Designing a minibinder for a bacterial antitoxin

The starting design is a 65-residue minibinder with three helices, modelled against the antitoxin component of a toxin-antitoxin system from Pseudomonadota. Its first two helices and the loop between them lie against helices and a connecting loop of the target. All structures and effects on binding described here are computed, and none has been measured.

Target sequence, possibly one domain of the protein: MTAALVDALAQKSARLERCVHRAREELALAGNFHTDFSRQDAAILNVQRACELAIDMGNMVIAAQGWALPGSARDVFATLRQEDVIDAGLADSLARMVGFRNIAVHEYQSLDVAIVVAVIRHELDALLRFAGVLLSRQFPDSN

Starting binder: MSLAERFYNLALSFMAVADIDKESPDGKIIKEREKEFFKKLKEAKDNGEITEEAYEKLRDMVKKA

The predicted pose of the binder on its target:
Amino acid sequence: MTAALVDALAQKSARLERCVHRAREELALAGNFHTDFSRQDAAILNVQRACELAIDMGNMVIAAQGWALPGSARDVFATLRQEDVIDAGLADSLARMVGFRNIAVHEYQSLDVAIVVAVIRHELDALLRFAGVLLSRQFPDSN
Amino acid sequence: MSLAERFYNLALSFMAVADIDKESPDGKIIKEREKEFFKKLKEAKDNGEITEEAYEKLRDMVKKA
Repeated sequence: MTAALVDALAQKSARLERCVHRAREELALAGNFHTDFSRQDAAILNVQRACELAIDMGNMVIAAQGWALPGSARDVFATLRQEDVIDAGLADSLARMVGFRNIAVHEYQSLDVAIVVAVIRHELDALLRFAGVLLSRQFPDSN
Repeated sequence: MSLAERFYNLALSFMAVADIDKESPDGKIIKEREKEFFKKLKEAKDNGEITEEAYEKLRDMVKKA
């Protein structure tokens, strides 16, 4: 990978980490998250942004490697799995997070706050692991 | 957006937490919300608002979770 690509991935990883932190912070600071609509909005937006950053990072790697361009955000992680960049478990978790992100964008009023809480408490580490894998799985070949 | 598409999006949200420990506090709440989803989905089918085929597909998506 080029130095420019590594730098771009590192910048997106840092933004992704901040989004994860912000979502967790909004949940942790709420006196009653289920009735704190401003904190719910902030938390959900940050999860959405973290997902979008992960998709962007995946597309950057796919393009840089010359692999088949994905037809959708969901297909990004399937392509990375097929190329053995990430394992099946992580790919499945990330595809499910794309599903959650799509609800946040298109059906926001239908989101169940209990699912939002569970996502923030239990599923955001998949995004952090993904960013870490892309940064650590750099090809060390310095040809 | 059709009623079937709204159910589909809701099913996707349950899939986001498919691996949760169902015996954890959050998992127990999700399990109860899944029961509510199944009830509403069956009512929609019984009322003719979605097809039997759509009902079975959407039910199975969430059951796989």

On the binder's first helix, S13, F14, A16 and V17 cover a nonpolar patch formed by target F100, I115, A118 and V119. Around it, binder D19, D26 and R33 form salt bridges with target R96, R121 and D112, respectively. Each variant below carries a mutation in the binder and is compared with the parent sequence, meaning the best design so far.

R33, on the binder's second helix, pairs with target D112 and touches A114. What does R33K do?

Prediction: The variant ranks about level with the parent sequence, which is kept. Lysine retains the salt bridge and lies against both target residues, suggesting that either positive side chain can serve.

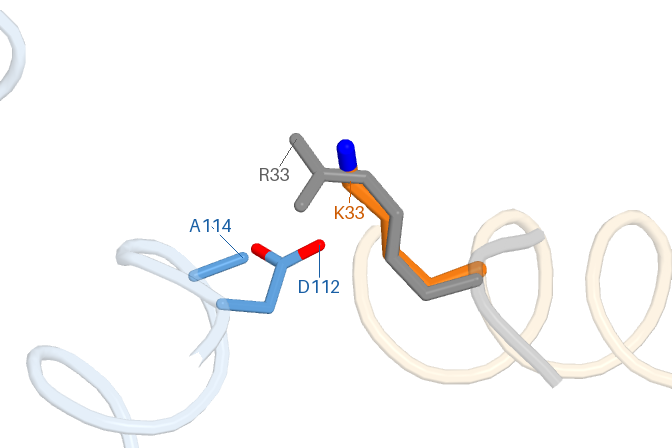
R33K beside target D112 and A114, with the old side chain gray, the new one orange and target residues blue. Only one of the repeated predictions is pictured each time, with dashes for its possible hydrogen bonds; only those that persist from model to model count as bonds in the text.

F14, on the binder's first helix, rests against target I115. How does F14R fare?

Prediction: It ranks lower. Arginine still meets I115 and adds a salt bridge to target D112. New contacts appear elsewhere, but binder S13, A16 and I30 lose touch with target I115, F100 and A118, respectively. The added charge pair apparently fails to compensate for the disturbed packing.

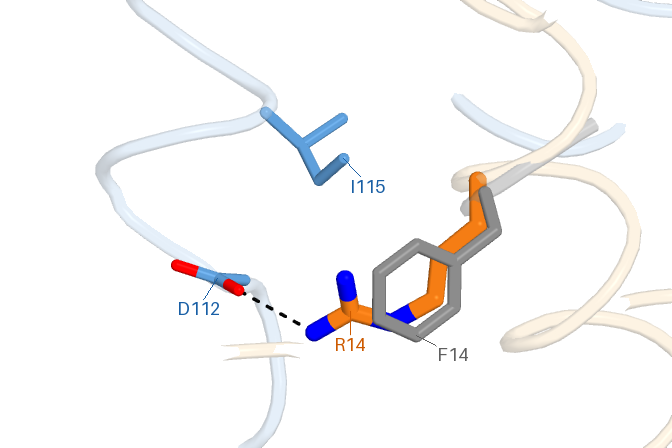
F14R with target D112 and I115.

Binder A16 sets its methyl group against target F100. What follows from the long, charged side chain of A16R?

Prediction: The mutation is predicted to diminish binding greatly. No reliable bound arrangement emerges, so the new contacts are unknown. A likely explanation is that arginine needs more room than this part of the first helix has.

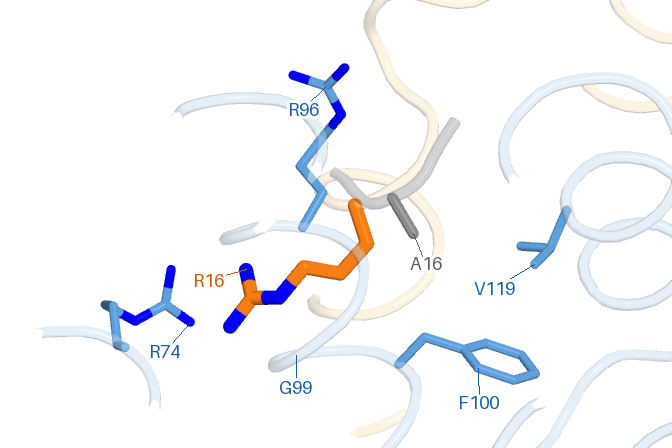
A16R among target R96, G99, F100 and V119.

F14Y adds a hydroxyl to the binder ring that touches target I115. Does so small an addition matter?

Prediction: Yes, predicted affinity falls. Tyrosine keeps the I115 contact, but binder A16 parts from target F100, as it does with F14R. Both replacements add polarity and may shift how the first helix sits.

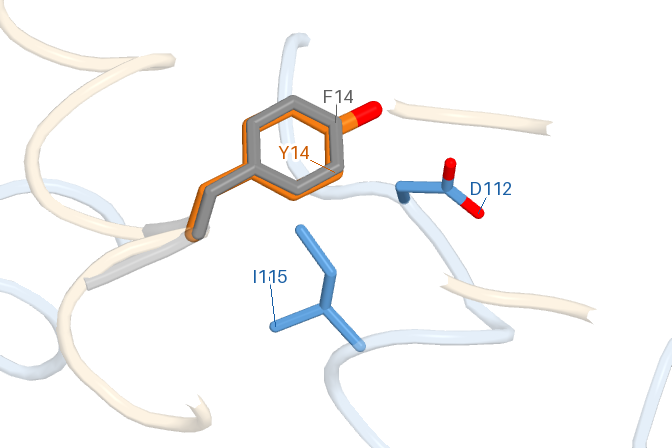
F14Y near target D112 and I115.

R33Q puts a neutral amide where the binder pairs with target D112 and touches A114. What is the effect?

Prediction: The variant ranks far lower, and its position on the target is uncertain. Glutamine can form hydrogen bonds but no salt bridge. Since lysine is tolerated, positive charge appears to be the important feature here.

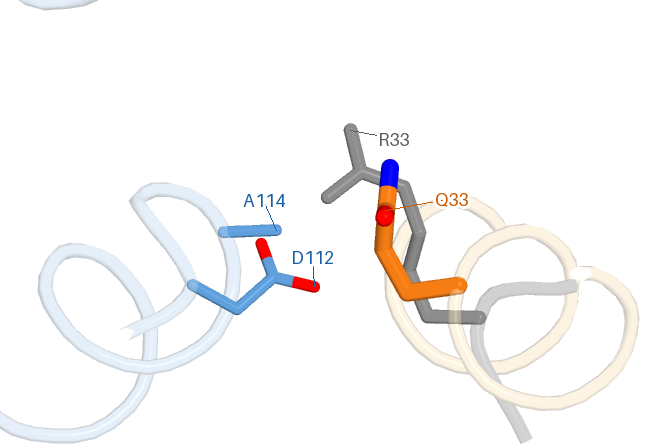
R33Q alongside target D112 and A114.

D26, on the binder's second helix, forms a salt bridge with target R121 and both touches and hydrogen-bonds to H122. What happens with D26R?

Prediction: Predicted affinity falls sharply, and the binder cannot be placed with confidence. Reversing the charge probably replaces attraction to R121 with repulsion, while also sacrificing the carboxylate's hydrogen bond to H122.

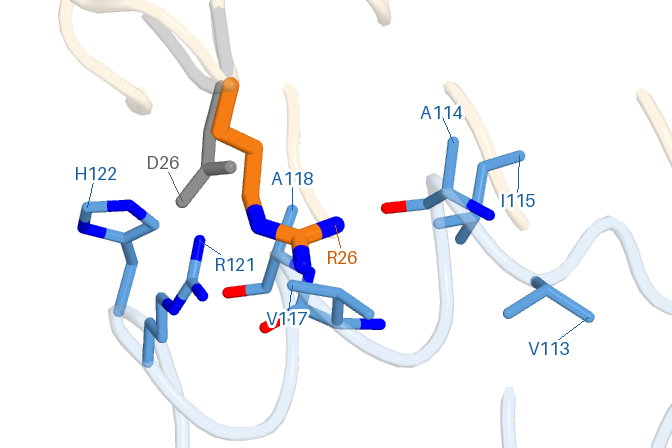
D26R laid onto the parent's pose, near target A118, R121 and H122.

M1, at the binder's amino terminus, lies against target E107. How does M1K, which brings a positive side chain to this acid, compare?

Prediction: Predicted binding is essentially unchanged, and the mutation is not kept. Lysine touches E107 without forming a salt bridge, while binder M15 gains a backbone hydrogen bond with target R96. The chain end may be too mobile to hold a charge pair.

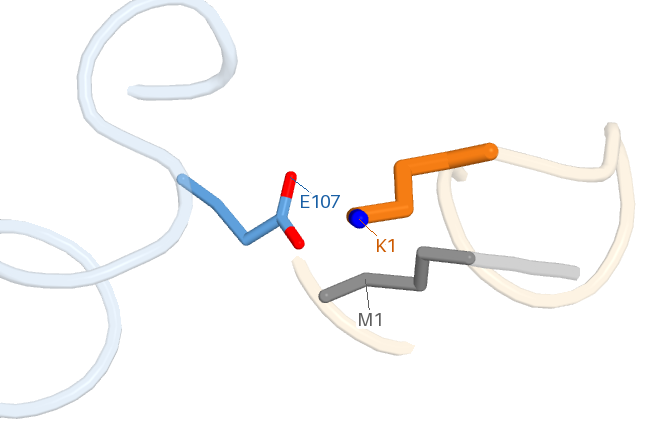
M1K next to target E107.

V17, on the binder's first helix, nestles against target A118 and V119. What does the extra carbon of V17L bring?

Prediction: The design ranks much lower. Leucine keeps both contacts and also reaches target I115 and E123, but binder A16 loses target F100. The larger side chain may prop the helix away from the surface, so touching more residues need not mean fitting better.

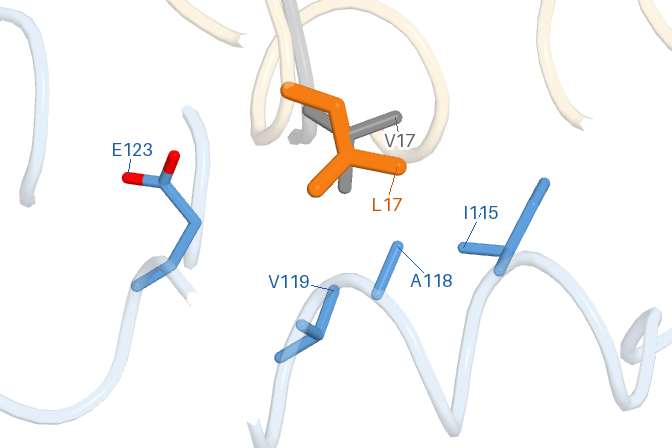
V17L with target I115, A118, V119 and E123.

V17H replaces the same valine, against target A118 and V119, with a polar ring. How does it rank?

Prediction: It ranks far below the parent sequence, with no dependable model of the complex. Taken with the leucine result, this suggests a tight size limit, to which histidine may add the cost of burying polar atoms.

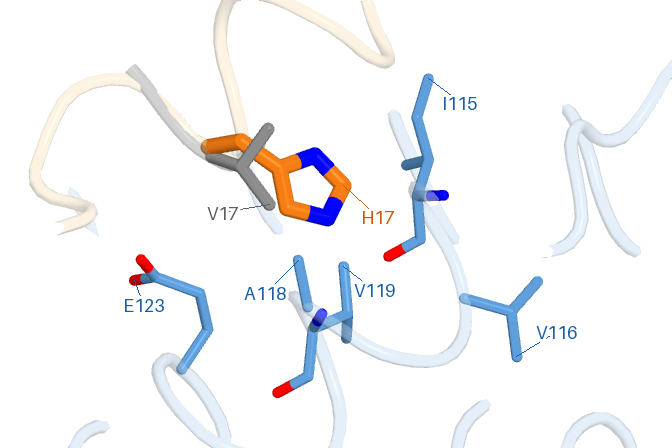
V17H laid onto the parent's pose, beside target I115, A118, V119 and E123.

L12, on the binder's first helix, has no consistent contact with the target. Does changing it to its isomer, L12I, make a difference?

Prediction: L12I is predicted to boost binding, and this variant becomes the parent sequence. Isoleucine meets target G99 and I103, and binder V17 gains contact with target I115. Branching nearer the backbone plausibly puts nonpolar bulk over the space left by glycine's lack of a side chain.

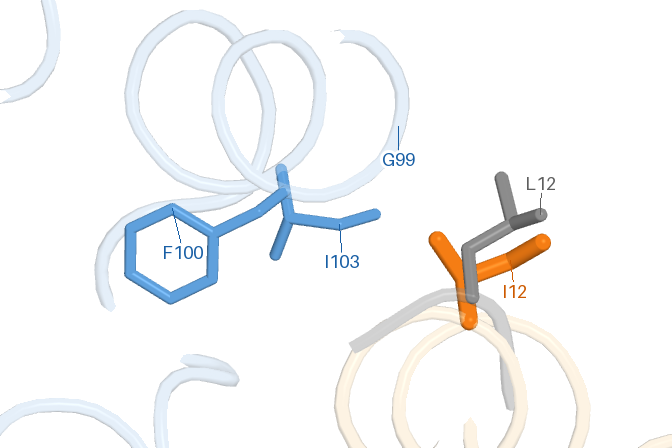
L12I facing target G99, F100 and I103.

With I12 in place, binder R33 still pairs with target D112. What does R33K do in this setting?

Prediction: The ranking hardly moves, and arginine stays. Lysine lies against D112 and preserves the salt bridge, again consistent with charge mattering more than shape.

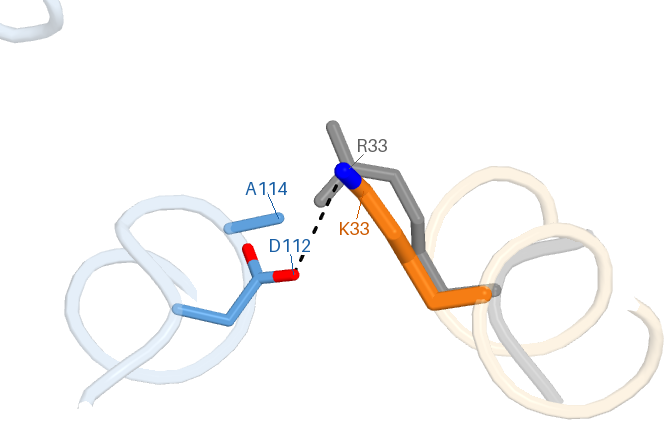
R33K in the I12 design, with target D112 and A114.

E56, on the binder's third helix, makes no lasting contact with the target. What comes of E56V?

Prediction: Predicted affinity holds steady, so the parent sequence stands. Valine does not engage the target either, which probably explains why removing a charge here has so little effect.

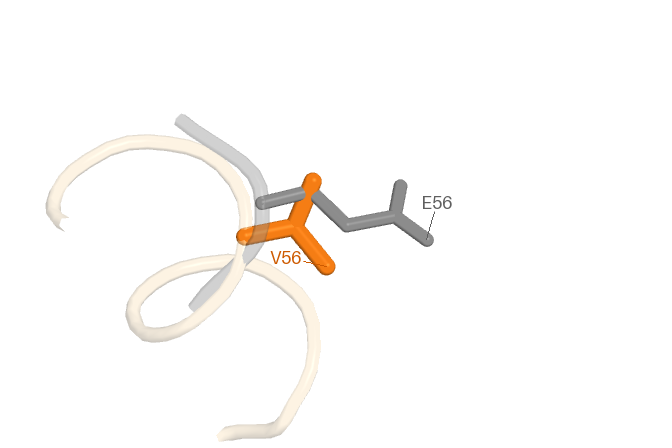
E56V, with no target residue close enough to be drawn.

A16D places a short acidic side chain where the binder's alanine meets target F100. How does the design respond?

Prediction: It drops far down the ranking, and no trustworthy binding pose is found. Although target R96 is nearby, the carboxylate is probably too large and too costly to strip of water in this spot.

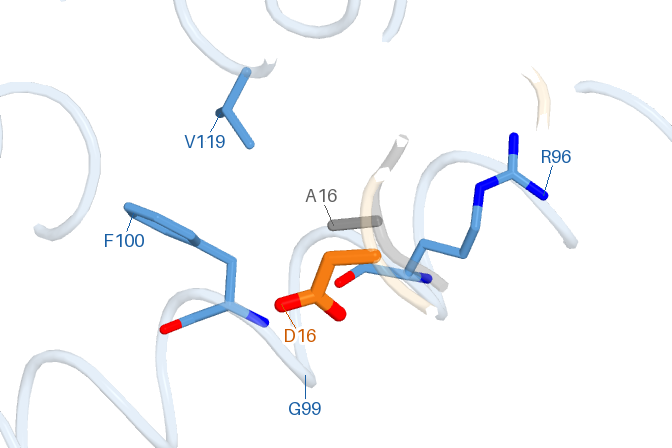
A16D amid target R96, G99, F100 and V119.

Binder I12 now covers target G99 and I103. What is the result of I12H?

Prediction: This mutation is expected to diminish binding. Histidine only grazes target R74 and I103, and binder N9 loses its own contact with I103. A flat, polar ring seems to fill this space less well than isoleucine.

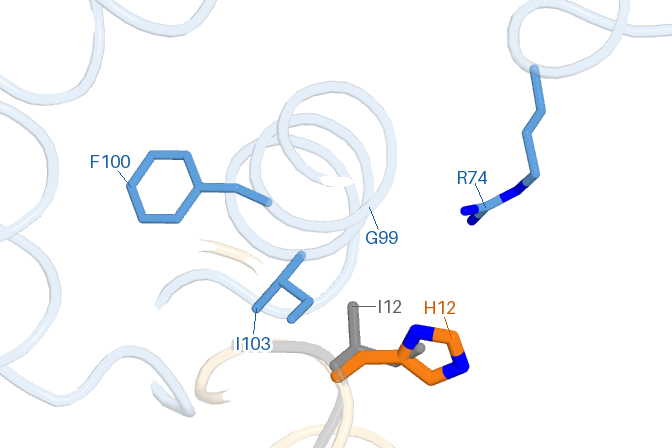
I12H near target R74, G99, F100 and I103.

S13, on the binder's first helix, touches target I115. What happens when S13Q lengthens this polar side chain?

Prediction: Predicted affinity rises greatly, and the parent sequence now carries L12I+S13Q. Glutamine lies against target I103, L111 and I115 and hydrogen-bonds to the backbone of S110 and D112. Its length likely lets it cover nonpolar surface while delivering its amide to backbone partners.

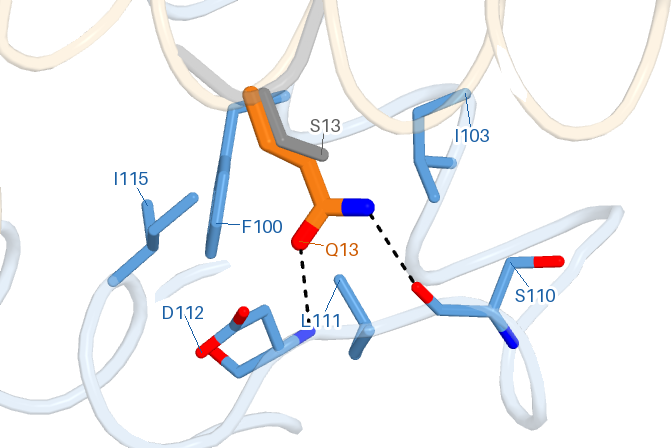
S13Q with target I103, S110, L111, D112 and I115.

A16I enlarges the binder residue against target F100 while keeping it nonpolar. Where does this variant rank?

Prediction: It ranks far lower. Isoleucine touches target F100 and R96, with a backbone hydrogen bond to the latter, and binder I20 reaches target A118. However, binder N9 loses target I103, and binder V17 loses target V119. With positive, negative and nonpolar replacements all faring badly, size is the likeliest common cause.

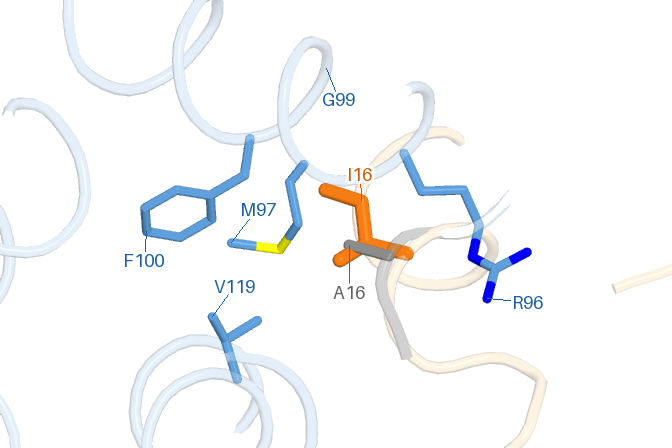
A16I surrounded by target R96, G99, F100 and V119.

I20, in the loop after the binder's first helix, leans on target H122. What does I20L change?

Prediction: There is little change in predicted binding, and isoleucine is retained. Leucine keeps the H122 contact, while binder I30 picks up target A114. This loop position seems to accept either branching pattern.

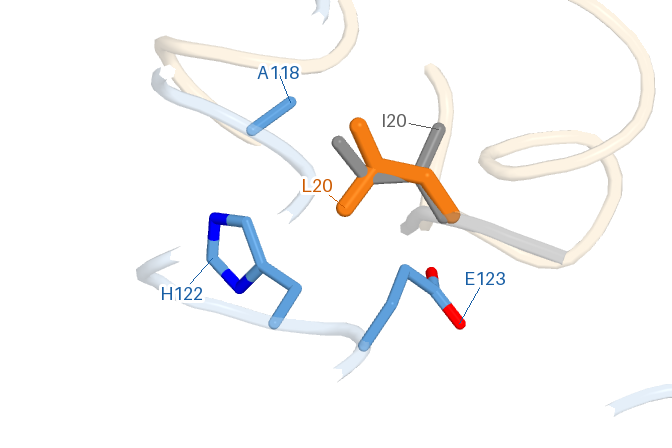
I20L beside target A118, H122 and E123.

In the L12I+S13Q parent sequence, binder R33 touches target D112 and A114 and keeps its salt bridge. How does R33K compare here?

Prediction: The two rank about equally, and the mutation is not carried forward. Lysine reproduces those contacts, including the salt bridge, so the nearby glutamine does not appear to alter what this position needs.

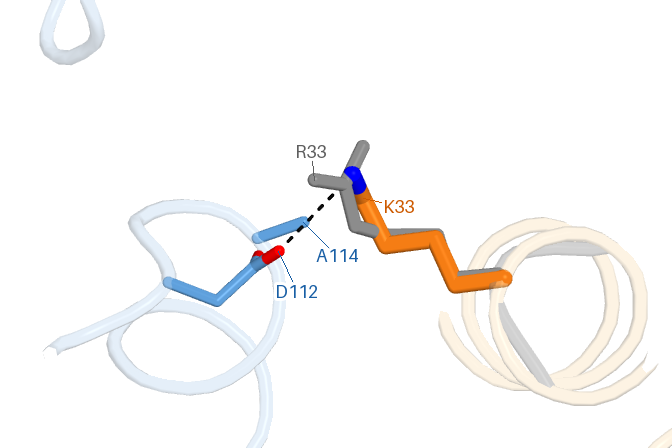
R33K in the L12I+S13Q design, with target D112 and A114.

I30, on the binder's second helix, sits against target I115 and A118. What is the effect of the more flexible side chain in I30M?

Prediction: Predicted affinity stays much the same, leaving the parent sequence in place. Methionine keeps both contacts and adds target A114, and binder I20 gains target A118. Meanwhile, binder D19 loses its salt bridge to target R96, and binder R33 lies less closely against target D112. These gains and losses may cancel.

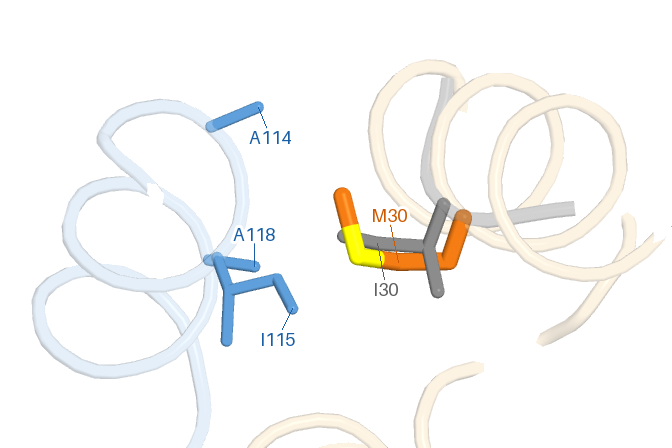
I30M against target A114, I115 and A118.

The best design overall is L12I+S13Q, which ranks far higher than the starting design and has a confidently predicted interface.

Its sequence: MSLAERFYNLAIQFMAVADIDKESPDGKIIKEREKEFFKKLKEAKDNGEITEEAYEKLRDMVKKA

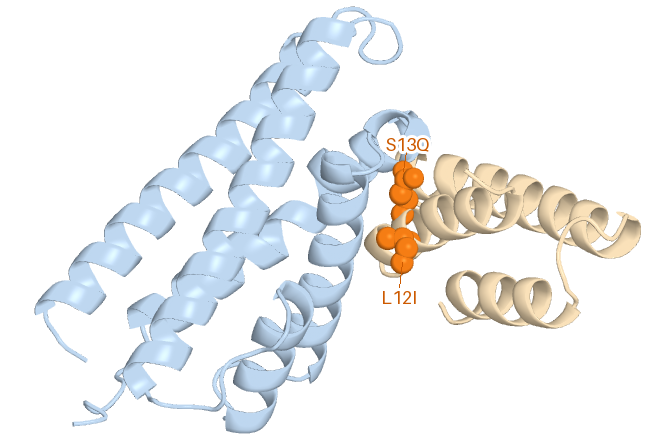
The whole final complex, with the target pale blue, the binder pale orange and the side chains from L12I+S13Q as orange spheres.

Against this target, the predictions favor a first helix seated closely on the nonpolar surface around target F100, I103, I115 and V119. They prefer isoleucine at binder position 12, over target G99 and I103, and glutamine at 13, reaching the target backbone at S110 and D112. Among the residues tried, phenylalanine suits position 14, alanine 16 and valine 17. Binder positions 20 and 30 each tolerate a similar nonpolar side chain.

Around that core, the predictions favor complementary charges: aspartate at binder position 26 for target R121 and H122, and arginine or lysine at 33 for target D112. The binder changes to avoid are extra bulk at 16 or 17, even when nonpolar, more polar replacements at 12 or 14, charge reversal at 26 and loss of the positive charge at 33.